The target is the bacterial Fe2+ transport system protein A.

Target sequence: MNLSEGNIHGKYCVISMDLAFQTQRRLQALGMTLDTEIEILHKKHNGTLAINLRGTRFALGKNISEHIEVVPCQKK

Starting nanobody, numbered sequentially: QVQLQESGGGLVQAGGSLRLSCAVSGSISGIKRMDWYRQAPGKQRELVASLNKNGEAYYADSVKGRFTITRDNAKNTVYLQMNSLKPEDTAVYYCHAAVRVFGNSPKSIDYWGQGTQVTVSS

In silico complex, binder last:
């Protein structure tokens, strides 16, 4: 599944990213790497996500979040 | 199209090892990611290991340190080395490929192997 399909308050672990090189580098610099936990805090009607990543909150447009492959974090 | 053929499953005692193989053929240049999934009876299919086109691997917590996913580009084959096997690893193991849809679409096409049974006895 991709991150844009996640539920509010869902916790997801990154397994892959298929983004433009510069965008992927920027997300990686913010700490978004493989096995990183992302919590979805809020969804806007246009598909924009507010997320928590390593304690930092920021917004991702759907055009970015739909290219981040995730699975539900196992726990814990 | 992509065709996936799995092999290497079988019966093994706890603490033993197996190596699963997934032979990949067809239009392989579009593959974004290769995965191993497993499904135990009465359970949902779960991701075990993932290998992206950059050679970066993801592992489920239950298999970290015991399983290793690798790729041999010369043979177009993806492997899952399974060490220190436990009875809870008993499942049908599926090879999976996520293939890029034409253009810049975020969507992918999923291709699945037939599955190979791994049974770990105590």

Nothing here is measured in a lab: all structures and outcomes are computed predictions.

## Round 1

Problem: The starting nanobody is our reference. It has no reliable modelled position on the target, so its contacts are unknown. Do S50W in CDR2 and P106R in CDR3 make it less sticky?

Solution: Yes, it is predicted to be less sticky. Both side chains grow, but neither has a trustworthy contact to explain the loss.

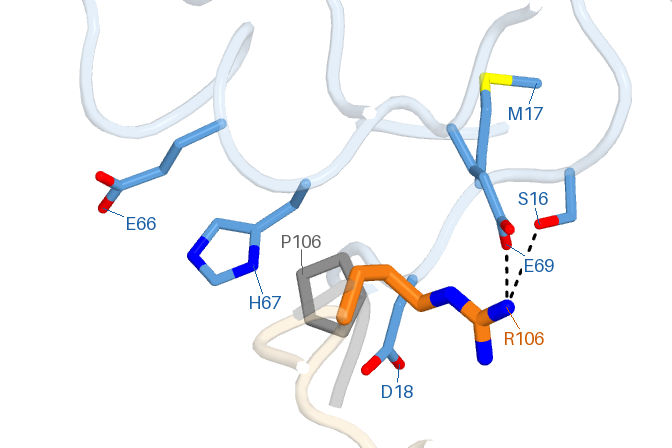
P106R near target Asp18, Glu66 and Glu69, old binder overlaid on the new pose, with the old side chain gray, the new one orange and target residues blue. Each close-up shows one of several predicted models, with close polar atoms joined by dashes; the text follows the consensus of the predictions, so the two can differ.

## Round 2

Problem: R33M removes a positive charge from CDR1. How does its affinity compare with the reference?

Solution: Its predicted affinity falls short. Placement remains uncertain, but the charge or shape of Arg33 may matter.

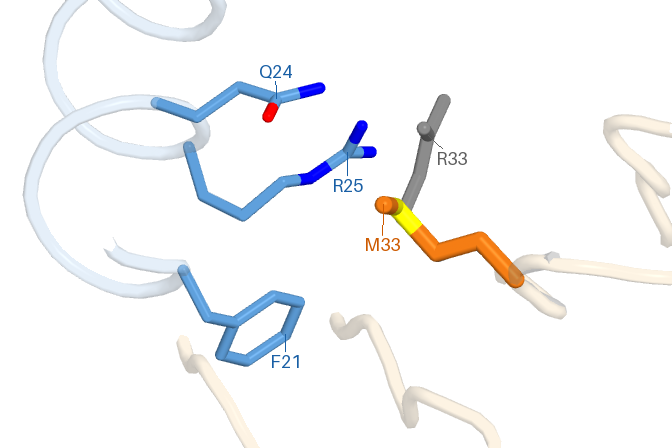
R33M near target Phe21, Gln24 and Arg25, old binder overlaid on the new pose.

## Round 3

Problem: After K32N, S50Y and P106L, one substitution in each CDR, how well does the nanobody bind?

Solution: Probably less well, the prediction says. No dependable contacts emerge, and the three effects cannot be separated.

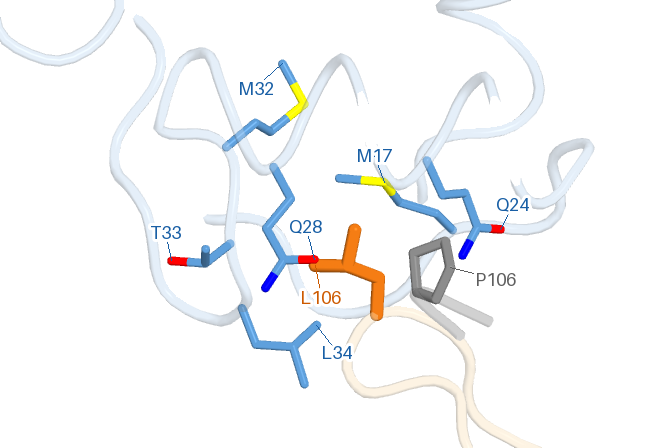
P106L near target Met17, Gln24 and Leu34, old binder overlaid on the new pose.

## Round 4

Problem: P106V replaces the rigid proline in CDR3 with a small branched side chain. Does binding improve?

Solution: No, predicted binding is on a par, so the reference stays. The pose is still unsettled, though valine's similar size may explain the tolerance.

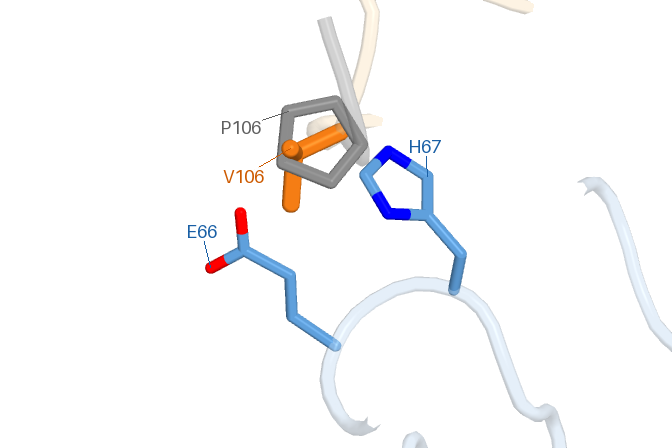
P106V near target Glu66 and His67.

## Round 5

Problem: K32G strips away a CDR1 side chain, S50T adds a methyl group and P106Y adds an aromatic ring. Would you regret ordering this variant?

Solution: Probably, since predicted binding gets worse. Without a credible pose, the cause is unclear.

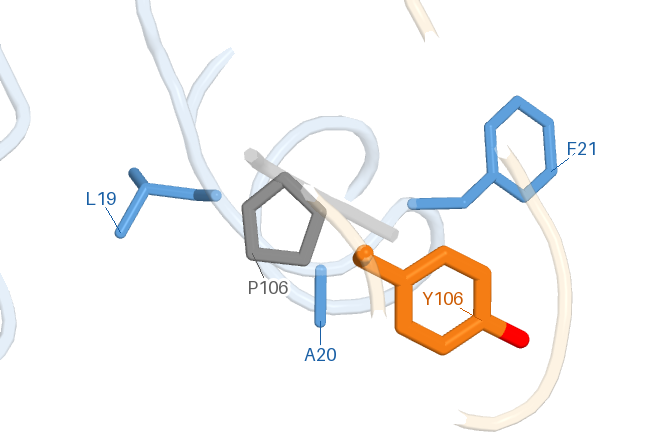
P106Y near target Leu19, Ala20 and Phe21, old binder overlaid on the new pose.

## Round 6

Problem: Say we engineer N52D into CDR2, turning an amide into an acid. Gain, loss or no real change?

Solution: A predicted loss. The shape hardly changes, so the negative charge or the lost hydrogen-bond donor may be responsible, though no firm contact confirms it.

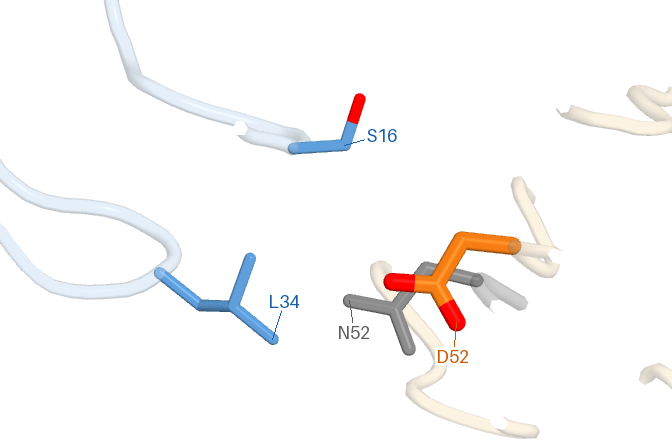
N52D near target Ser16 and Leu34.

## Round 7

Problem: S50I and E56I make CDR2 more hydrophobic, while P106K adds a positive charge to CDR3. Is the nanobody less sticky?

Solution: Yes, less sticky by prediction. It still finds no convincing position, so contacts offer no explanation.

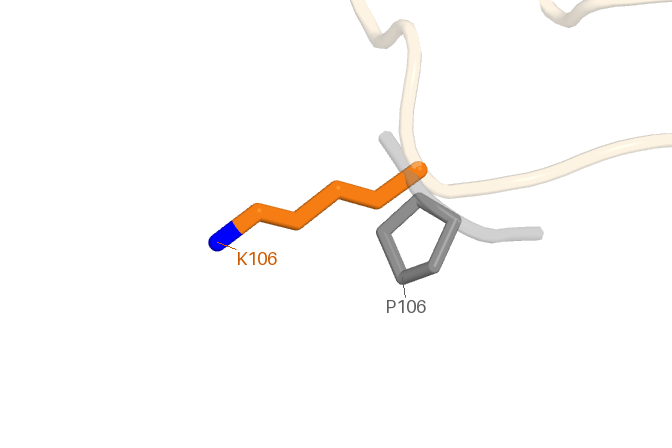
P106K, old binder overlaid on the new pose, with no target residue close enough to draw.

## Round 8

Problem: N52P, E56D and Y58R stiffen the CDR2 backbone, shorten an acid and replace a ring with a positive group. How does affinity compare with the reference?

Solution: It falls short in the prediction. Proline might distort the loop, but the pose is doubtful and any of the three could be responsible.

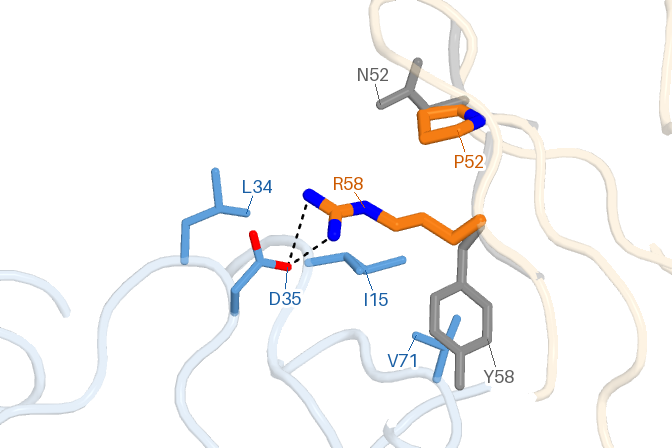
Y58R and N52P near target Ile15, Leu34, Asp35 and Val71, old binder overlaid on the new pose.

## Round 9

Problem: After Y58V alone, which trades that CDR2 ring for a small hydrophobic group, how well does the nanobody bind?

Solution: Probably about as well as before, by prediction, and the reference is kept. With neither design reliably placed, this says little about the ring's potential.

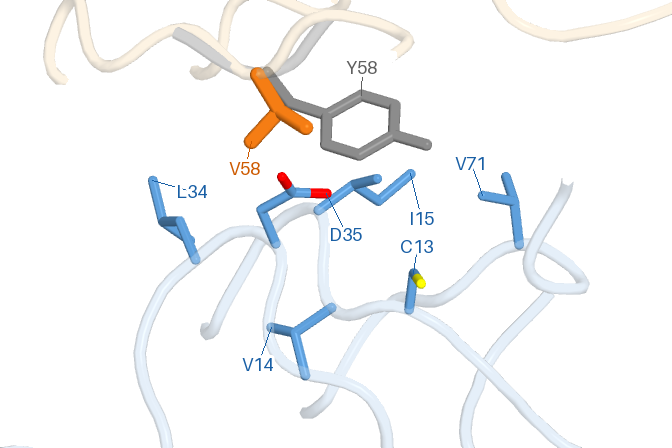
Y58V near target Ile15, Asp35 and Val71.

## Round 10

Problem: K32H puts a mostly neutral ring in CDR1, while N52M and N54T replace two CDR2 amides. Does binding improve?

Solution: No, predicted binding declines. The pose stays ambiguous and no single substitution can be blamed.

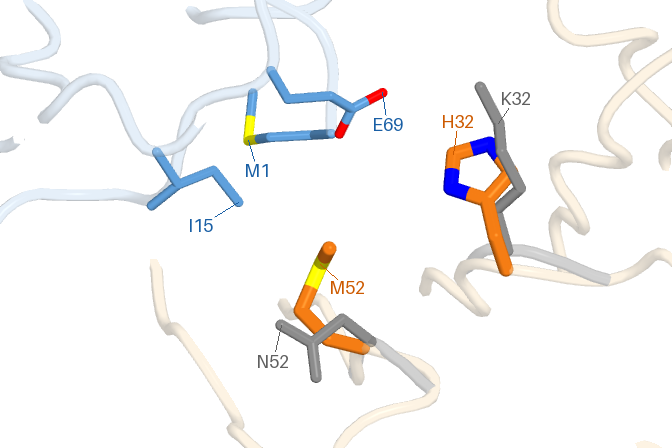
K32H and N52M near target Met1, Ile15 and Glu69, old binder overlaid on the new pose.

## Round 11

Problem: P106K now comes alone. Would you regret ordering it?

Solution: Probably, as binding is predicted to worsen. Contacts remain unknown, but since valine is tolerated here, lysine's length or charge may be the difficulty.

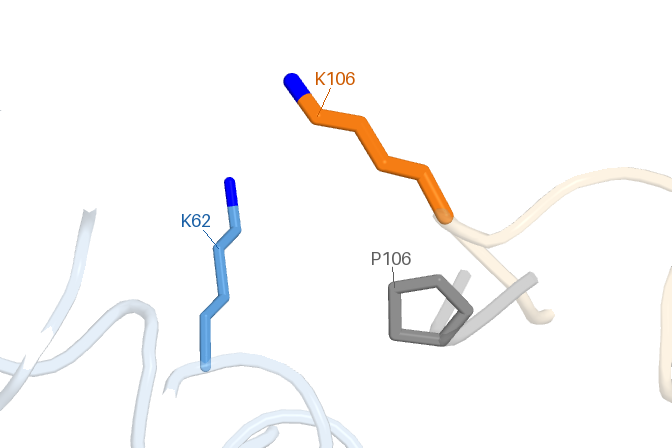
P106K near target Lys62, old binder overlaid on the new pose.

## Round 12

Problem: Say we combine N52W and Y58M in CDR2 with S105R in CDR3. Gain, loss or no real change?

Solution: A computed loss, with no dependable pose to explain it. Every variant replacing Asn52 has fared worse, although only N52D tests that position alone.

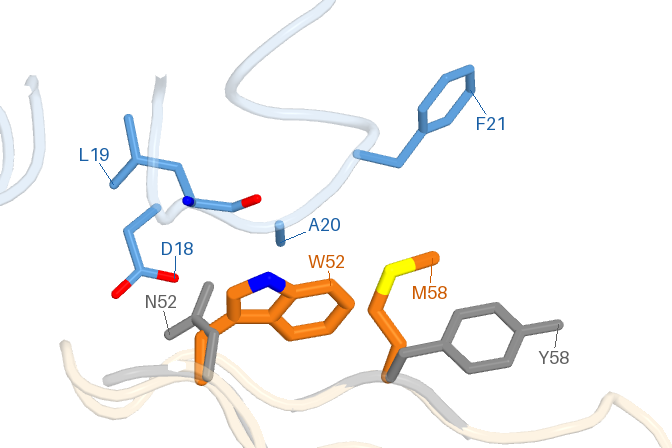
Y58M and N52W near target Asp18, Leu19 and Phe21, old binder overlaid on the new pose.

## Round 13

Problem: R33S puts a small polar residue in place of the CDR1 arginine. Does the nanobody become less sticky?

Solution: Yes, the prediction is for less stickiness, again without a clear pose. Both methionine and serine fall short here, suggesting a need for arginine's charged tip.

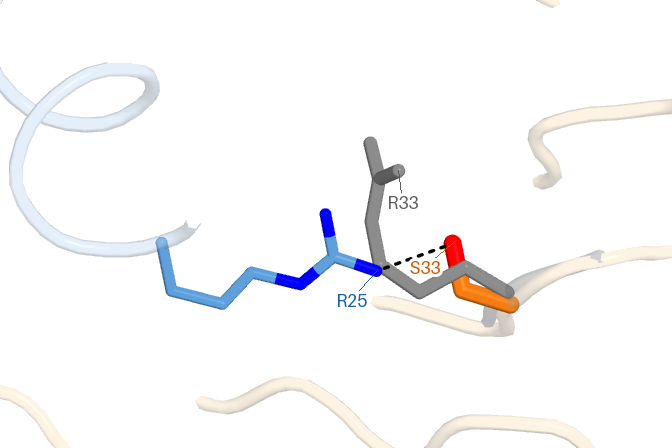
R33S near target Arg25, old binder overlaid on the new pose.

## Round 14

Problem: K32N alone makes the neighbouring CDR1 lysine shorter and neutral. How does affinity compare with the reference?

Solution: Predicted affinity falls short. No contact can be trusted, but the result fits a preference for positive charge in this loop.

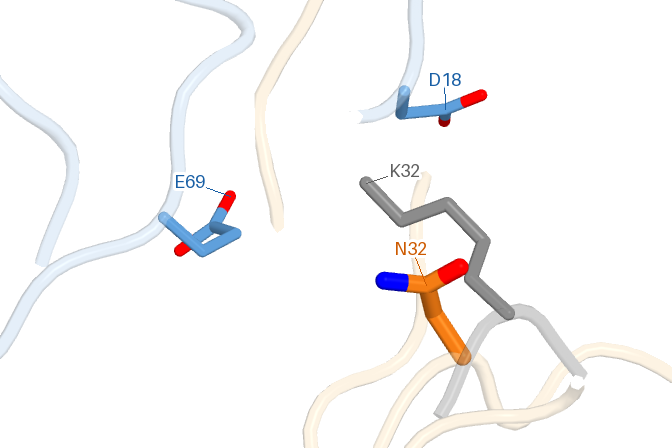
K32N near target Asp18 and Glu69.

## Round 15

Problem: G30N gives a CDR1 glycine a side chain, and E56Q neutralizes a CDR2 acid. Neither original residue has a known partner. How well does the nanobody bind afterwards?

Solution: Probably better, says the prediction, and this becomes the reference. A credible pose appears, with binder Gln56 resting against target Leu34 and binder Asn30 making no lasting contact.

Losing a negative charge may help against a surface bearing several acids. However, E56I also removes that charge within a losing combination, and neither substitution here is tested alone.

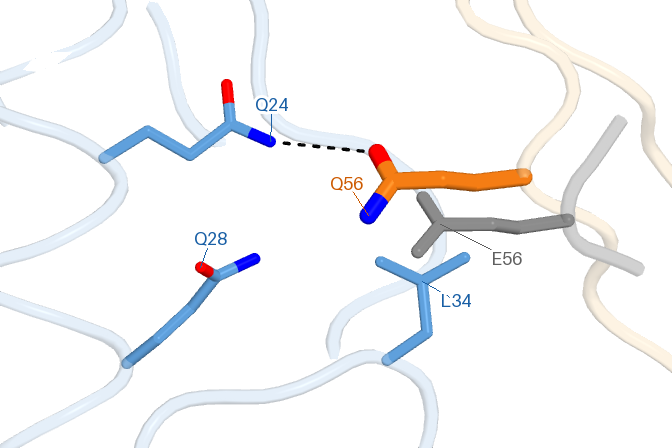
E56Q near target Gln24, Gln28 and Leu34.

## Round 16

Problem: Binder Asn54 in CDR2 has no stable contact with the target. Does N54F improve binding?

Solution: Yes, predicted binding improves, and N54F is carried forward. The ring grazes target Met17, Asp18, Leu19 and Gln24, while binder Lys32 and Lys53 gain salt bridges to target Asp18. Since its own contacts are light, the ring may help by settling the loops where these charges can pair.

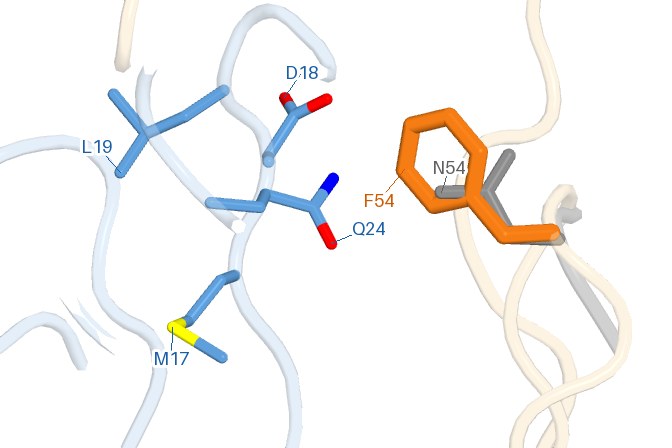
N54F near target Met17, Asp18, Leu19 and Gln24.

## Round 17

Problem: In CDR2, Lys53 forms a salt bridge with target Asp18, and Tyr58 lies against target Ile15 and Asp35. In CDR3, Phe102 has no regular partner. Would you regret ordering K53H, Y58W and F102G together?

Solution: No, predicted binding improves, and all three enter the reference. Binder Trp58 keeps the tyrosine's contacts, reaches target Val71 and hydrogen-bonds to target Asp35. Binder His53 only brushes target Asp18, binder Lys32 also loses its bridge to that acid, and Gly102 makes no steady contact.

Tryptophan's broad ring and NH group suit hydrophobic strand residues beside an acid. That plausibly outweighs the lost salt bridges, although Y58W is not tested alone.

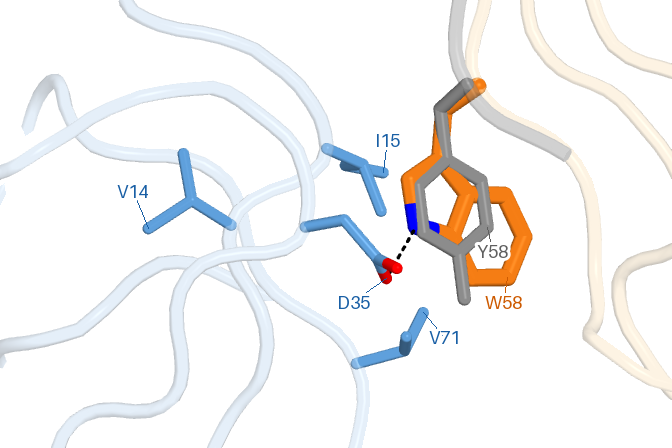
Y58W near target Val14, Ile15, Asp35 and Val71.

## Round 18

Problem: Binder His53 lightly touches target Asp18, while binder Met34 in CDR1 and Gly103 in CDR3 make no consistent contact. Say we introduce M34L, H53S and G103P. Gain, loss or no real change?

Solution: A predicted gain, and this becomes the reference. None of the new residues holds onto the target, but binder Arg33 now packs against target Glu69. The benefit may be indirect, with leucine adjusting CDR1 or proline stiffening CDR3, but the contacts cannot settle this.

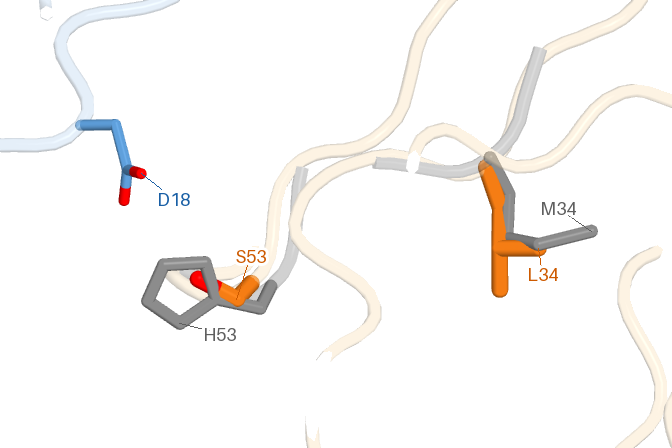
H53S and M34L, with target Asp18.

## Round 19

Problem: Binder Arg33 lies against target Ile15 and Glu69, forming a salt bridge with the latter. Binder Phe54 grazes target Met17, Asp18, Leu19 and Gln24. Do R33K and F54L make the nanobody less sticky?

Solution: Yes, it is predicted to be far less sticky, so the reference stays. Lys33 still touches target Glu69 but loses both the salt bridge and Ile15. Leu54 only skims target Gln24, and the binder's framework Leu47 loses its contact with target Ile15.

Lysine keeps the charge but lacks arginine's flat tip, and leucine covers less surface than phenylalanine. Either change, or both, could loosen the fit.

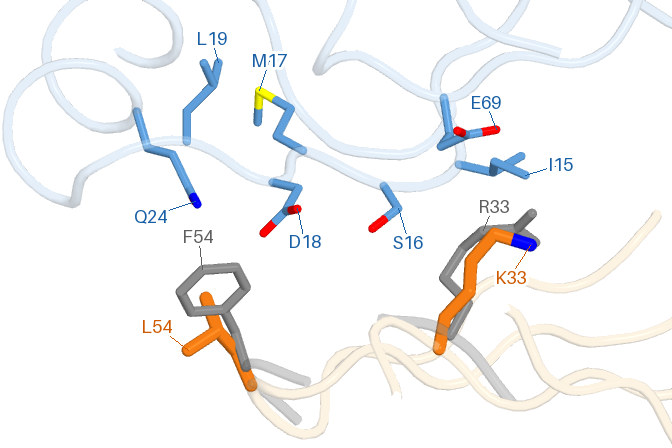
R33K and F54L near target Ile15, Asp18, Gln24 and Glu69.

## What this target wants from a binder

The best design comes from round 18 and carries G30N, M34L, K53S, N54F, E56Q, Y58W, F102G and G103P. It has a confidently modelled interface and far better predicted binding than the start.

Final sequence: QVQLQESGGGLVQAGGSLRLSCAVSGSISNIKRLDWYRQAPGKQRELVASLNSFGQAWYADSVKGRFTITRDNAKNTVYLQMNSLKPEDTAVYYCHAAVRVGPNSPKSIDYWGQGTQVTVSS

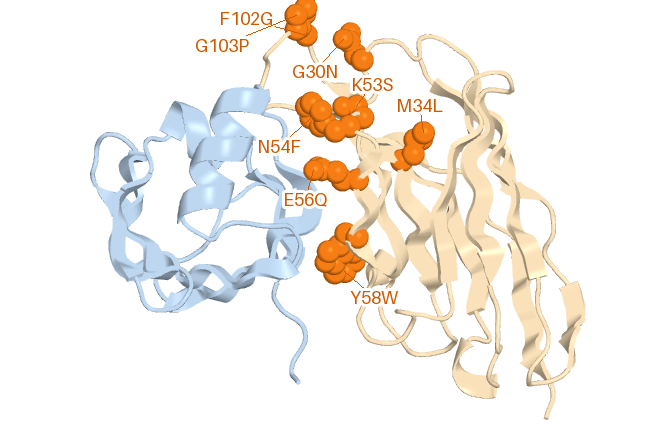
The final complex, with the target pale blue, the binder pale orange and side chains that differ from the start as orange spheres.

The predictions favor covering the target's exposed strand residues, especially Ile15, which meets binder Arg33, Leu47 and Trp58. Position 58 appears best served by a large aromatic that also reaches target Val71 and donates a hydrogen bond to target Asp35.

Around this patch, they favor positive side chains facing the target's acids. Binder Lys32 and Arg33 pair with target Glu69, binder Arg100 with target Asp18, and framework Lys64 with target Asp35. Binder Asp61 also lies near Asp35, a possible repulsion that remains untested.

They also favor the binder's neutral Asn52, which hydrogen-bonds to target Ser16, an aromatic ring at 54, and a compact residue at 106, where proline rests against the target's helical Glu66 and His67.

The predictions argue against removing the positive charges at 32 and 33, putting an acid at 52 or lysine at 106, and combining R33K with F54L. Most of those warnings come from designs without a reliable pose, so their structural reasons remain tentative.